# Side-chain substitutions in a minibinder against a dinitrogenase iron-molybdenum cofactor biosynthesis protein

The surface that the binder covers runs along a helix rich in lysine and glutamate, into the loop that follows it, and over to residues near both ends of the target chain. The target is a bacterial dinitrogenase iron-molybdenum cofactor biosynthesis protein, and the 88-residue minibinder faces it mainly with its second and third helices.

Target sequence: MIRIACATDDDVHFYHGHFGDAPYYLIYEMEEDGRYSVAERIENTAPEERMHGDPEKAKGIMEIMKKEFVDVLINIQFGPNIKRIRKNFVPVLSNIKEIEPALNHLANRMGEIKEELKNQEKKIIILP

Starting binder: MTPEEDRRFERAREIALAAARELLRRFPDNEGARSFAEFILAIMNRAPQPKGNPNHLKMLIEEILDFADVLERHGMGEEARELRELVS

The two are predicted to dock like this:
Amino acid sequence: MIRIACATDDDVHFYHGHFGDAPYYLIYEMEEDGRYSVAERIENTAPEERMHGDPEKAKGIMEIMKKEFVDVLINIQFGPNIKRIRKNFVPVLSNIKEIEPALNHLANRMGEIKEELKNQEKKIIILP
Amino acid sequence: MTPEEDRRFERAREIALAAARELLRRFPDNEGARSFAEFILAIMNRAPQPKGNPNHLKMLIEEILDFADVLERHGMGEEARELRELVS
Repeated sequence: MIRIACATDDDVHFYHGHFGDAPYYLIYEMEEDGRYSVAERIENTAPEERMHGDPEKAKGIMEIMKKEFVDVLINIQFGPNIKRIRKNFVPVLSNIKEIEPALNHLANRMGEIKEELKNQEKKIIILP
Repeated sequence: MTPEEDRRFERAREIALAAARELLRRFPDNEGARSFAEFILAIMNRAPQPKGNPNHLKMLIEEILDFADVLERHGMGEEARELRELVS
């Protein structure tokens, strides 16, 4: 089972801007067989991160995702924080605008996701 | 994860939780220390969590090591040393 954060503002489509700027996220849980369901809805209360690498680091969207034990971040685009994202999360860049159709495609890539989760710097996965 | 690695991680989790509470008690007005201690309490206490996910364990170990650096800077060097030894 993996946890997937989908950036959105309407529950149906990915957010039109960068992943980190969405007003909220749907956290999906996807099983080994590709079956999935919404587990949580998380408001974006994070300020934009100004500094990185400080051990007493400021709160940010990456901390929210760590607290939720998210494995995969998915949206139609990612911001300049892609390097930070790839250290902890598998980024999925979706050319499919609708969340659940995109997740149906992602379900066929579970083996690839699980291998990337083992890597220190995760590769970007592109959908379809 | 071997049974021994699991026991070491659970010990580190207990120390991190106790140290986070102590940091909040000693330095309630230090926003950076308070924020990090609250983050540690959240991720170490969170349940339910997906089991058998090596990425989650890796993330938790990395946060413990970052927390050890914070503890050392705030006069909690013994806790920092113990944490580093347990997760190395």

Every structure here is computed, and every effect on binding is inferred from those models rather than measured. Each mutant is built on and compared with the reference, the best design so far. Substitutions are always in the binder.

## R73L

Problem: What happens when R73, in helix 3, becomes leucine?

Solution: R73L is predicted to destabilize the complex greatly. The arginine forms a salt bridge with target E56, whereas the shorter, uncharged leucine finds no lasting partner. Losing that charge pair is the likely cost, and the starting design remains the reference.

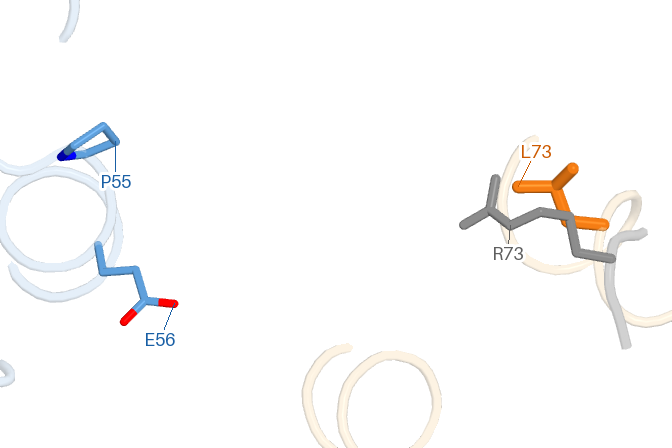
R73L near target P55 and E56, with the old side chain in gray, the new one in orange and target residues in blue. Each close-up shows one of several predicted models, with close polar atoms joined by dashes; a bond that most other predictions lack is treated as absent in the text.

## P50G

Problem: How does the complex respond to glycine in place of P50, in helix 2?

Solution: Predicted stability is about the same with P50G. Proline rests against target M1, while glycine only grazes target F69. Binder I43 moves from target K67 to K66, and binder N53 loses its hydrogen bond to target D71. The proline seems to contribute little, and the reference stands.

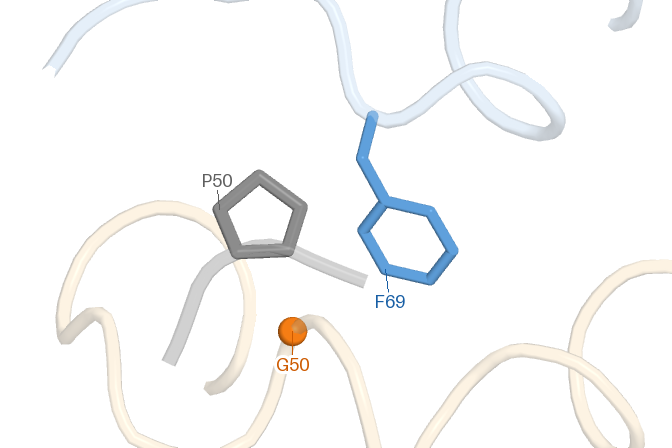
P50G beside target F69, with the old binder laid onto the new pose.

## N30E

Problem: What does a negative charge at loop residue N30 do?

Solution: N30E leaves the predicted stability essentially unchanged and is not kept. Asparagine only brushes target E56, and glutamate makes no persistent contact, so this position probably lies too far out to matter much.

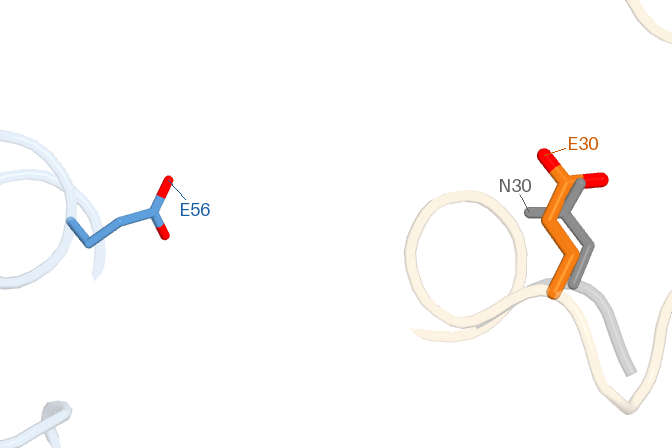
N30E and target E56.

## S35H

Problem: What follows when S35, in helix 2, grows into histidine?

Solution: S35H is predicted to stabilize the complex. Serine hardly reaches target K59, but histidine lies against target E63 and hydrogen-bonds to it. The larger polar ring apparently spans a gap that serine cannot. This mutant becomes the reference.

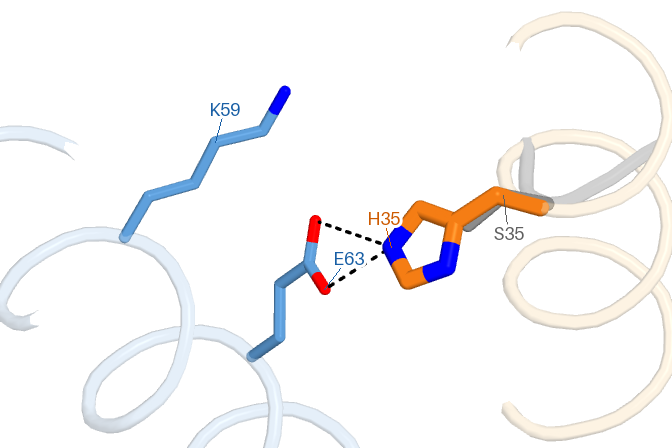
S35H with target K59 and E63.

## N55R

Problem: How does arginine compare with N55 in helix 3?

Solution: A large destabilization is predicted for N55R. Asparagine hydrogen-bonds to target K122 and the backbone of target N88. Arginine keeps the contact with target L117 but trades those bonds for one to the target M1 backbone and a salt bridge with target D71, and the binder shifts. The long side chain may reach its new partners at the expense of the overall fit. N55 stays.

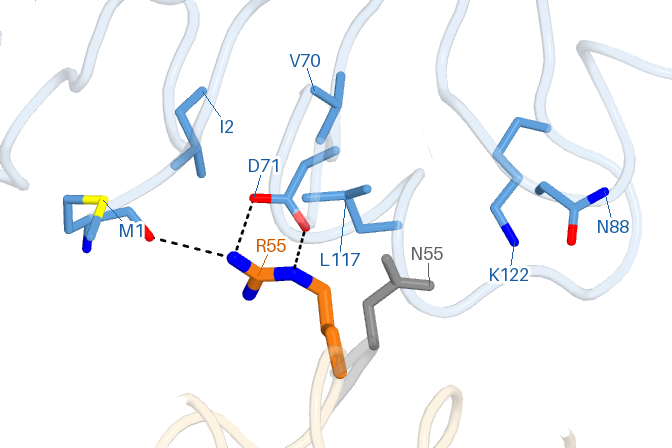
N55R among target M1, D71, N88, L117 and K122.

## L65R

Problem: What is the effect of replacing L65, in helix 3, with arginine?

Solution: L65R is predicted to be roughly neutral, so the reference is unchanged. Neither side chain has a steady contact with the target, which probably explains why so different a residue is tolerated.

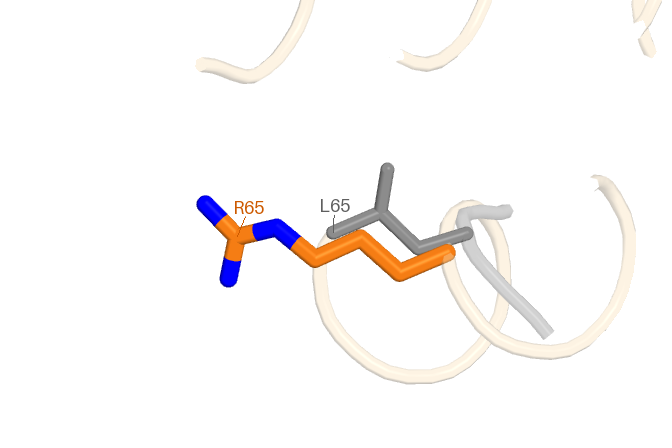
L65R, with no target residue close enough to be drawn.

## I43F, L60M and E62D

Problem: How does a mutant fare with I43F in helix 2 and L60M and E62D in helix 3?

Solution: Together they are predicted to destabilize the complex, and none is kept. Position 43 moves from target K67 to K66 and F69. M60 only skims target F69, where leucine packs, and the shorter D62 loses glutamate's hydrogen bond to target N88. Binder H35 and F36 gain contacts, but binder A42 leaves target K67 and binder M59 leaves target F69. Disturbed packing around F69 may contribute, though no single substitution can be blamed.

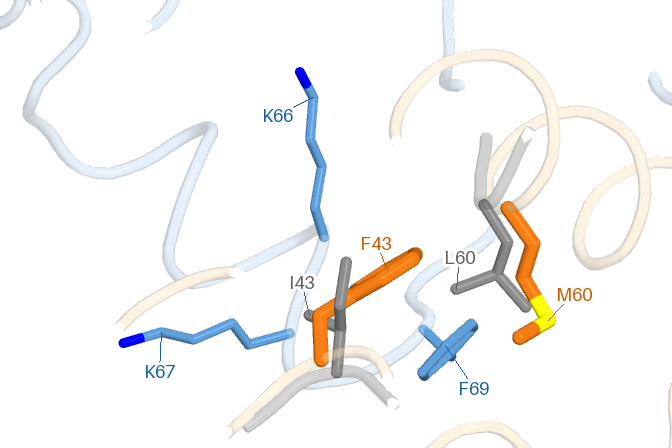
I43F and L60M with target K66, K67 and F69.

## R46Y

Problem: What happens when tyrosine takes the place of R46 in helix 2?

Solution: The prediction for R46Y is a sharply destabilized complex. Despite sitting near the like charge of target R3, arginine forms a salt bridge with target E68, hydrogen-bonds to the target K67 backbone and lies against target F69. Tyrosine retains only the F69 contact, the binder shifts, and binder I43 leaves K67. The arginine's polar bonds appear to anchor helix 2, and it is retained.

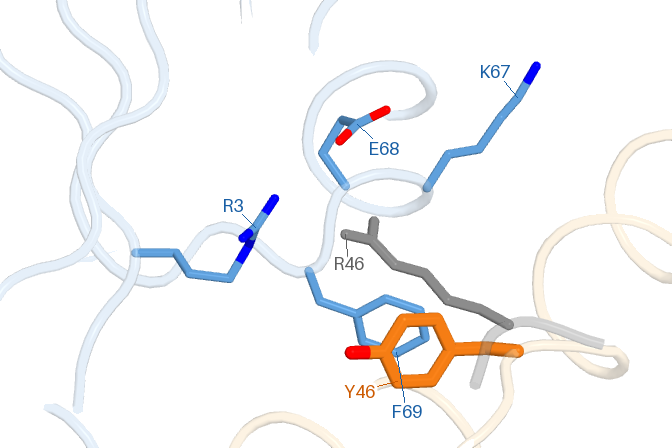
R46Y with target R3, K67, E68 and F69.

## M59L

Problem: What does exchanging M59, in helix 3, for leucine do?

Solution: M59L is predicted to destabilize the complex and is dropped. Both residues pack against target K66 and F69, and binder I43 merely switches from target K67 to K66, so the contacts offer no clear explanation. Flexible, unbranched methionine may simply fit better.

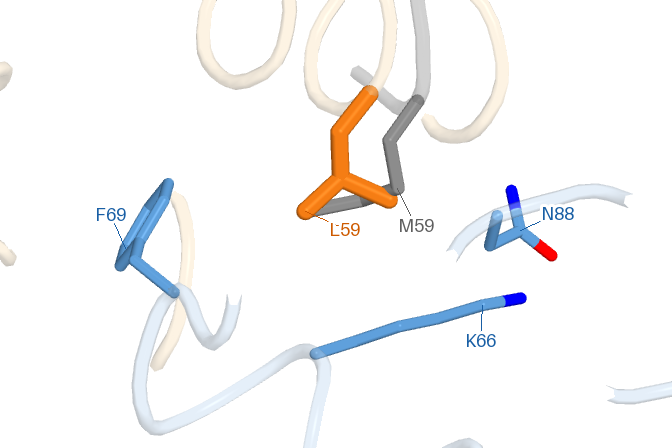
M59L beside target K66, F69 and N88.

## M59Q

Problem: How does glutamine behave at the same position?

Solution: M59Q is predicted to destabilize the complex severely. Glutamine gives up methionine's packing on target K66 and F69 and only grazes target V70, N88 and F89. Taken with the leucine mutant, this suggests that both nonpolar character and shape matter here. M59 remains.

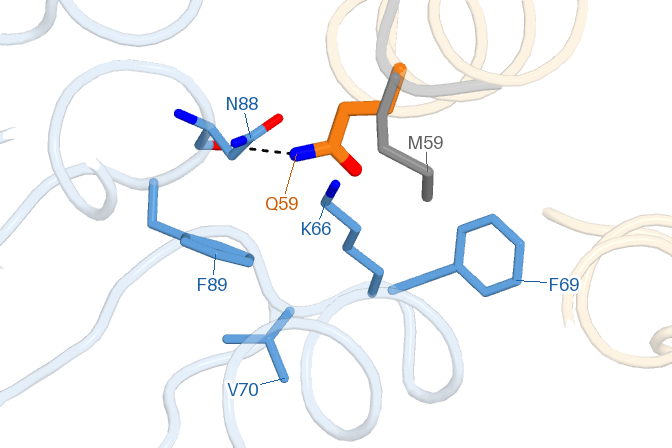
M59Q with target K66, F69, V70, N88 and F89.

## H35Y, H56F and K58L

Problem: What comes of combining H35Y in helix 2 with H56F and K58L in helix 3?

Solution: This mutant is predicted to destabilize the complex heavily, and it cannot be placed on the target with confidence. In the reference, H35 hydrogen-bonds to target E63, H56 bonds to target D71 and the F69 backbone, and K58 touches target Q120. Phenylalanine cannot make the side-chain hydrogen bonds of H56, which is one possible cause, but the three effects cannot be separated. None is carried forward.

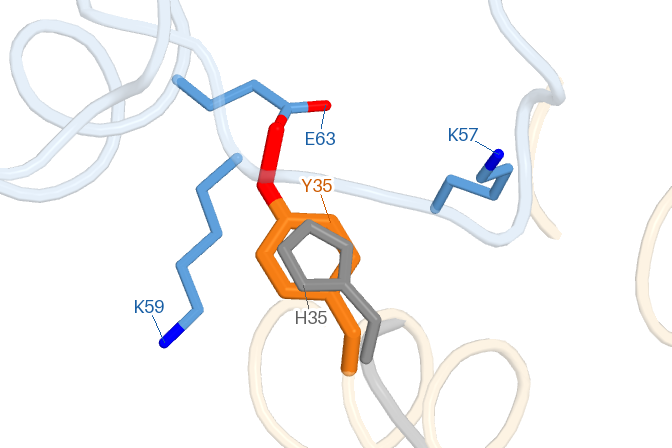
H35Y near target K57, K59 and E63.

## F39L, P50F and H56K

Problem: What results from F39L and P50F in helix 2 together with H56K in helix 3?

Solution: The combination is predicted to stabilize the complex and becomes the reference. F39 lies against target E63, K66 and K67, while the smaller leucine keeps only K67. P50 has no steady contact by this stage, but phenylalanine packs on target R3 and F69. K56 preserves histidine's contacts with F69 and makes a salt bridge to target D71 in place of a hydrogen bond.

The binder shifts, bringing its I43 onto target F69 and moving its K58 away from the like-charged target K122, although some packing by binder R46 and M59 is lost. Fuller enclosure of F69 plausibly helps, but this mutant cannot apportion the credit.

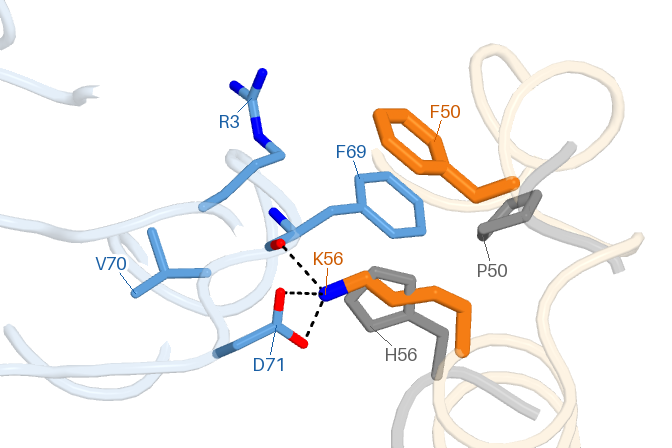
H56K and P50F with target R3, F69, V70 and D71.

## E63R, D66N and V70Y

Problem: How do E63R, D66N and V70Y, all in helix 3, act together?

Solution: They are predicted to destabilize the complex strongly, leaving no reliable bound arrangement. In the reference, binder E63 forms a salt bridge with target K66, while binder D66 and V70 have no lasting target contact. Arginine would face a like charge, making it a suspect, though the other substitutions may share the blame. The reference holds.

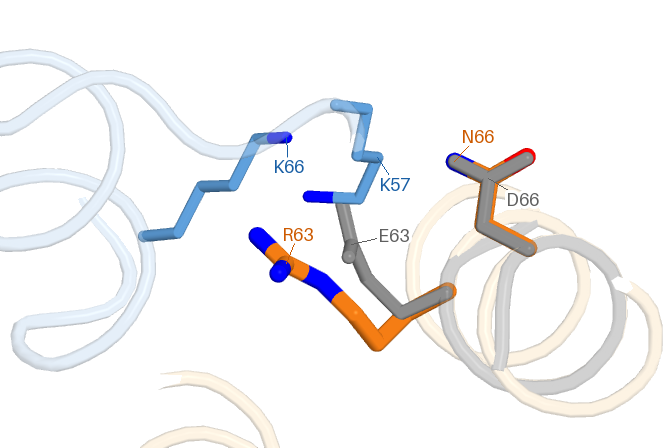
E63R and D66N near target K57 and K66, with the mutant laid onto the earlier design's pose.

## L60D

Problem: What happens when L60, in helix 3, becomes aspartate?

Solution: Predicted stability falls steeply with L60D. Leucine packs on target F69, which aspartate scarcely reaches. The binder shifts, and its I43 and M59 also lose F69. A short, charged side chain probably disrupts the whole nonpolar cluster around that ring, so L60 stays.

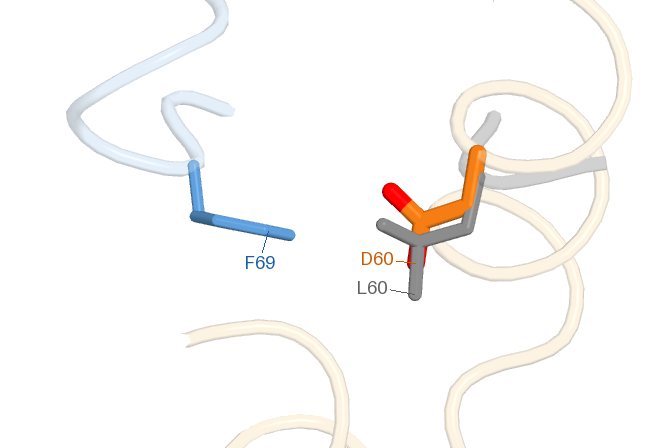
L60D beside target F69.

## E63W

Problem: How does tryptophan compare with binder E63 in helix 3?

Solution: E63W is predicted to destabilize the complex by a wide margin and is not kept. Tryptophan still lies against target K66 but cannot form glutamate's salt bridge. Packing alone seems a poor replacement for the negative charge, which is also absent from the earlier mutant containing E63R.

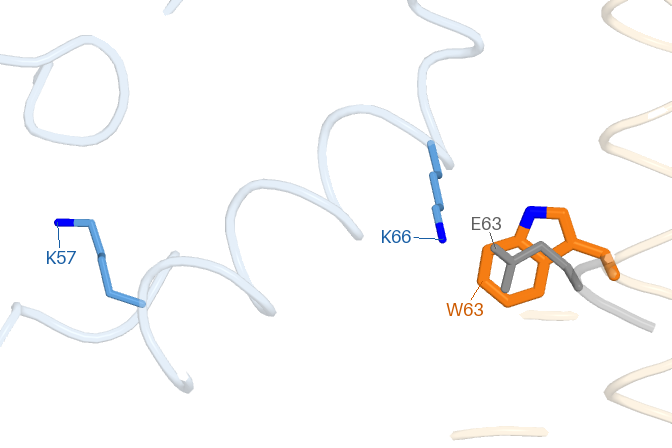
E63W with target K57 and K66.

## K56H

Problem: What does returning K56 to histidine do, with L39 and F50 in place?

Solution: K56H is predicted to stabilize the complex and becomes the reference. Both residues pack on target F69 and bond to its backbone, while the salt bridge to target D71 reverts to a hydrogen bond. The contacts alone do not explain the gain, though a rigid ring may fit better than a flexible chain. The earlier triple mutant therefore probably owes its advantage to F39L, P50F or both.

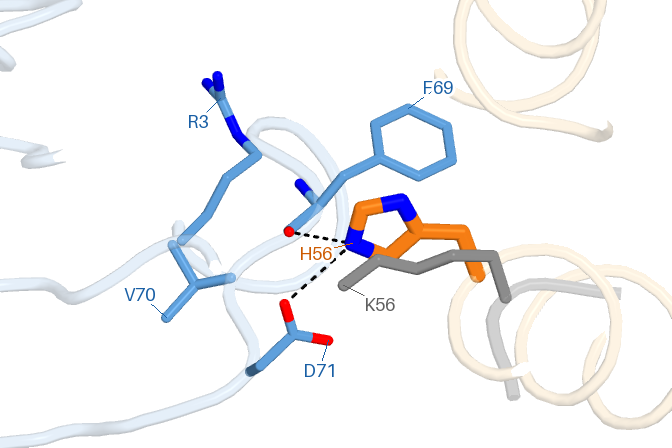
K56H with target R3, F69, V70 and D71.

## The best design: S35H, F39L and P50F

The best design carries these three substitutions. It has a confidently modelled interface and is predicted to form a much more stable complex than the starting binder.

Final binder: MTPEEDRRFERAREIALAAARELLRRFPDNEGARHFAELILAIMNRAPQFKGNPNHLKMLIEEILDFADVLERHGMGEEARELRELVS

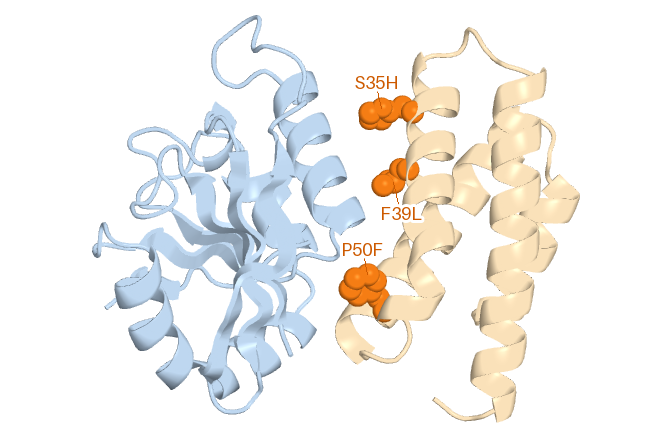
The whole final complex, with the target in pale blue, the binder in pale orange and side chains that differ from the start as orange spheres.

## What this target wants from a binder

The predictions favor a close-fitting, largely nonpolar cradle for target F69. Binder M59 and L60 are central to it, joined by F50, H56 and R46. Methionine is preferred to leucine at 59, and glutamine there or aspartate at 60 is best avoided. Beside the cradle, binder L39, A42 and I43 rest against target K67, although L39 and F50 are supported only as a pair.

Around this core, the models favor matched polar partners: arginine at binder position 46 for target E68 and the K67 backbone, glutamate at 63 for target K66, histidine at 35 for target E63, and histidine at 56 for target D71. Arginine is also preferred to leucine at 73, though its salt bridge with target E56 is not among the final design's contacts. Position 55 suits compact asparagine better than arginine, while 30 and 65 tolerate the changes tried.

Replacing the charged anchors with aromatic or aliphatic residues is predicted to be costly. Nor is a new salt bridge necessarily a gain, since both R55 and K56 pair with target D71 and both fare worse than the residues they replace.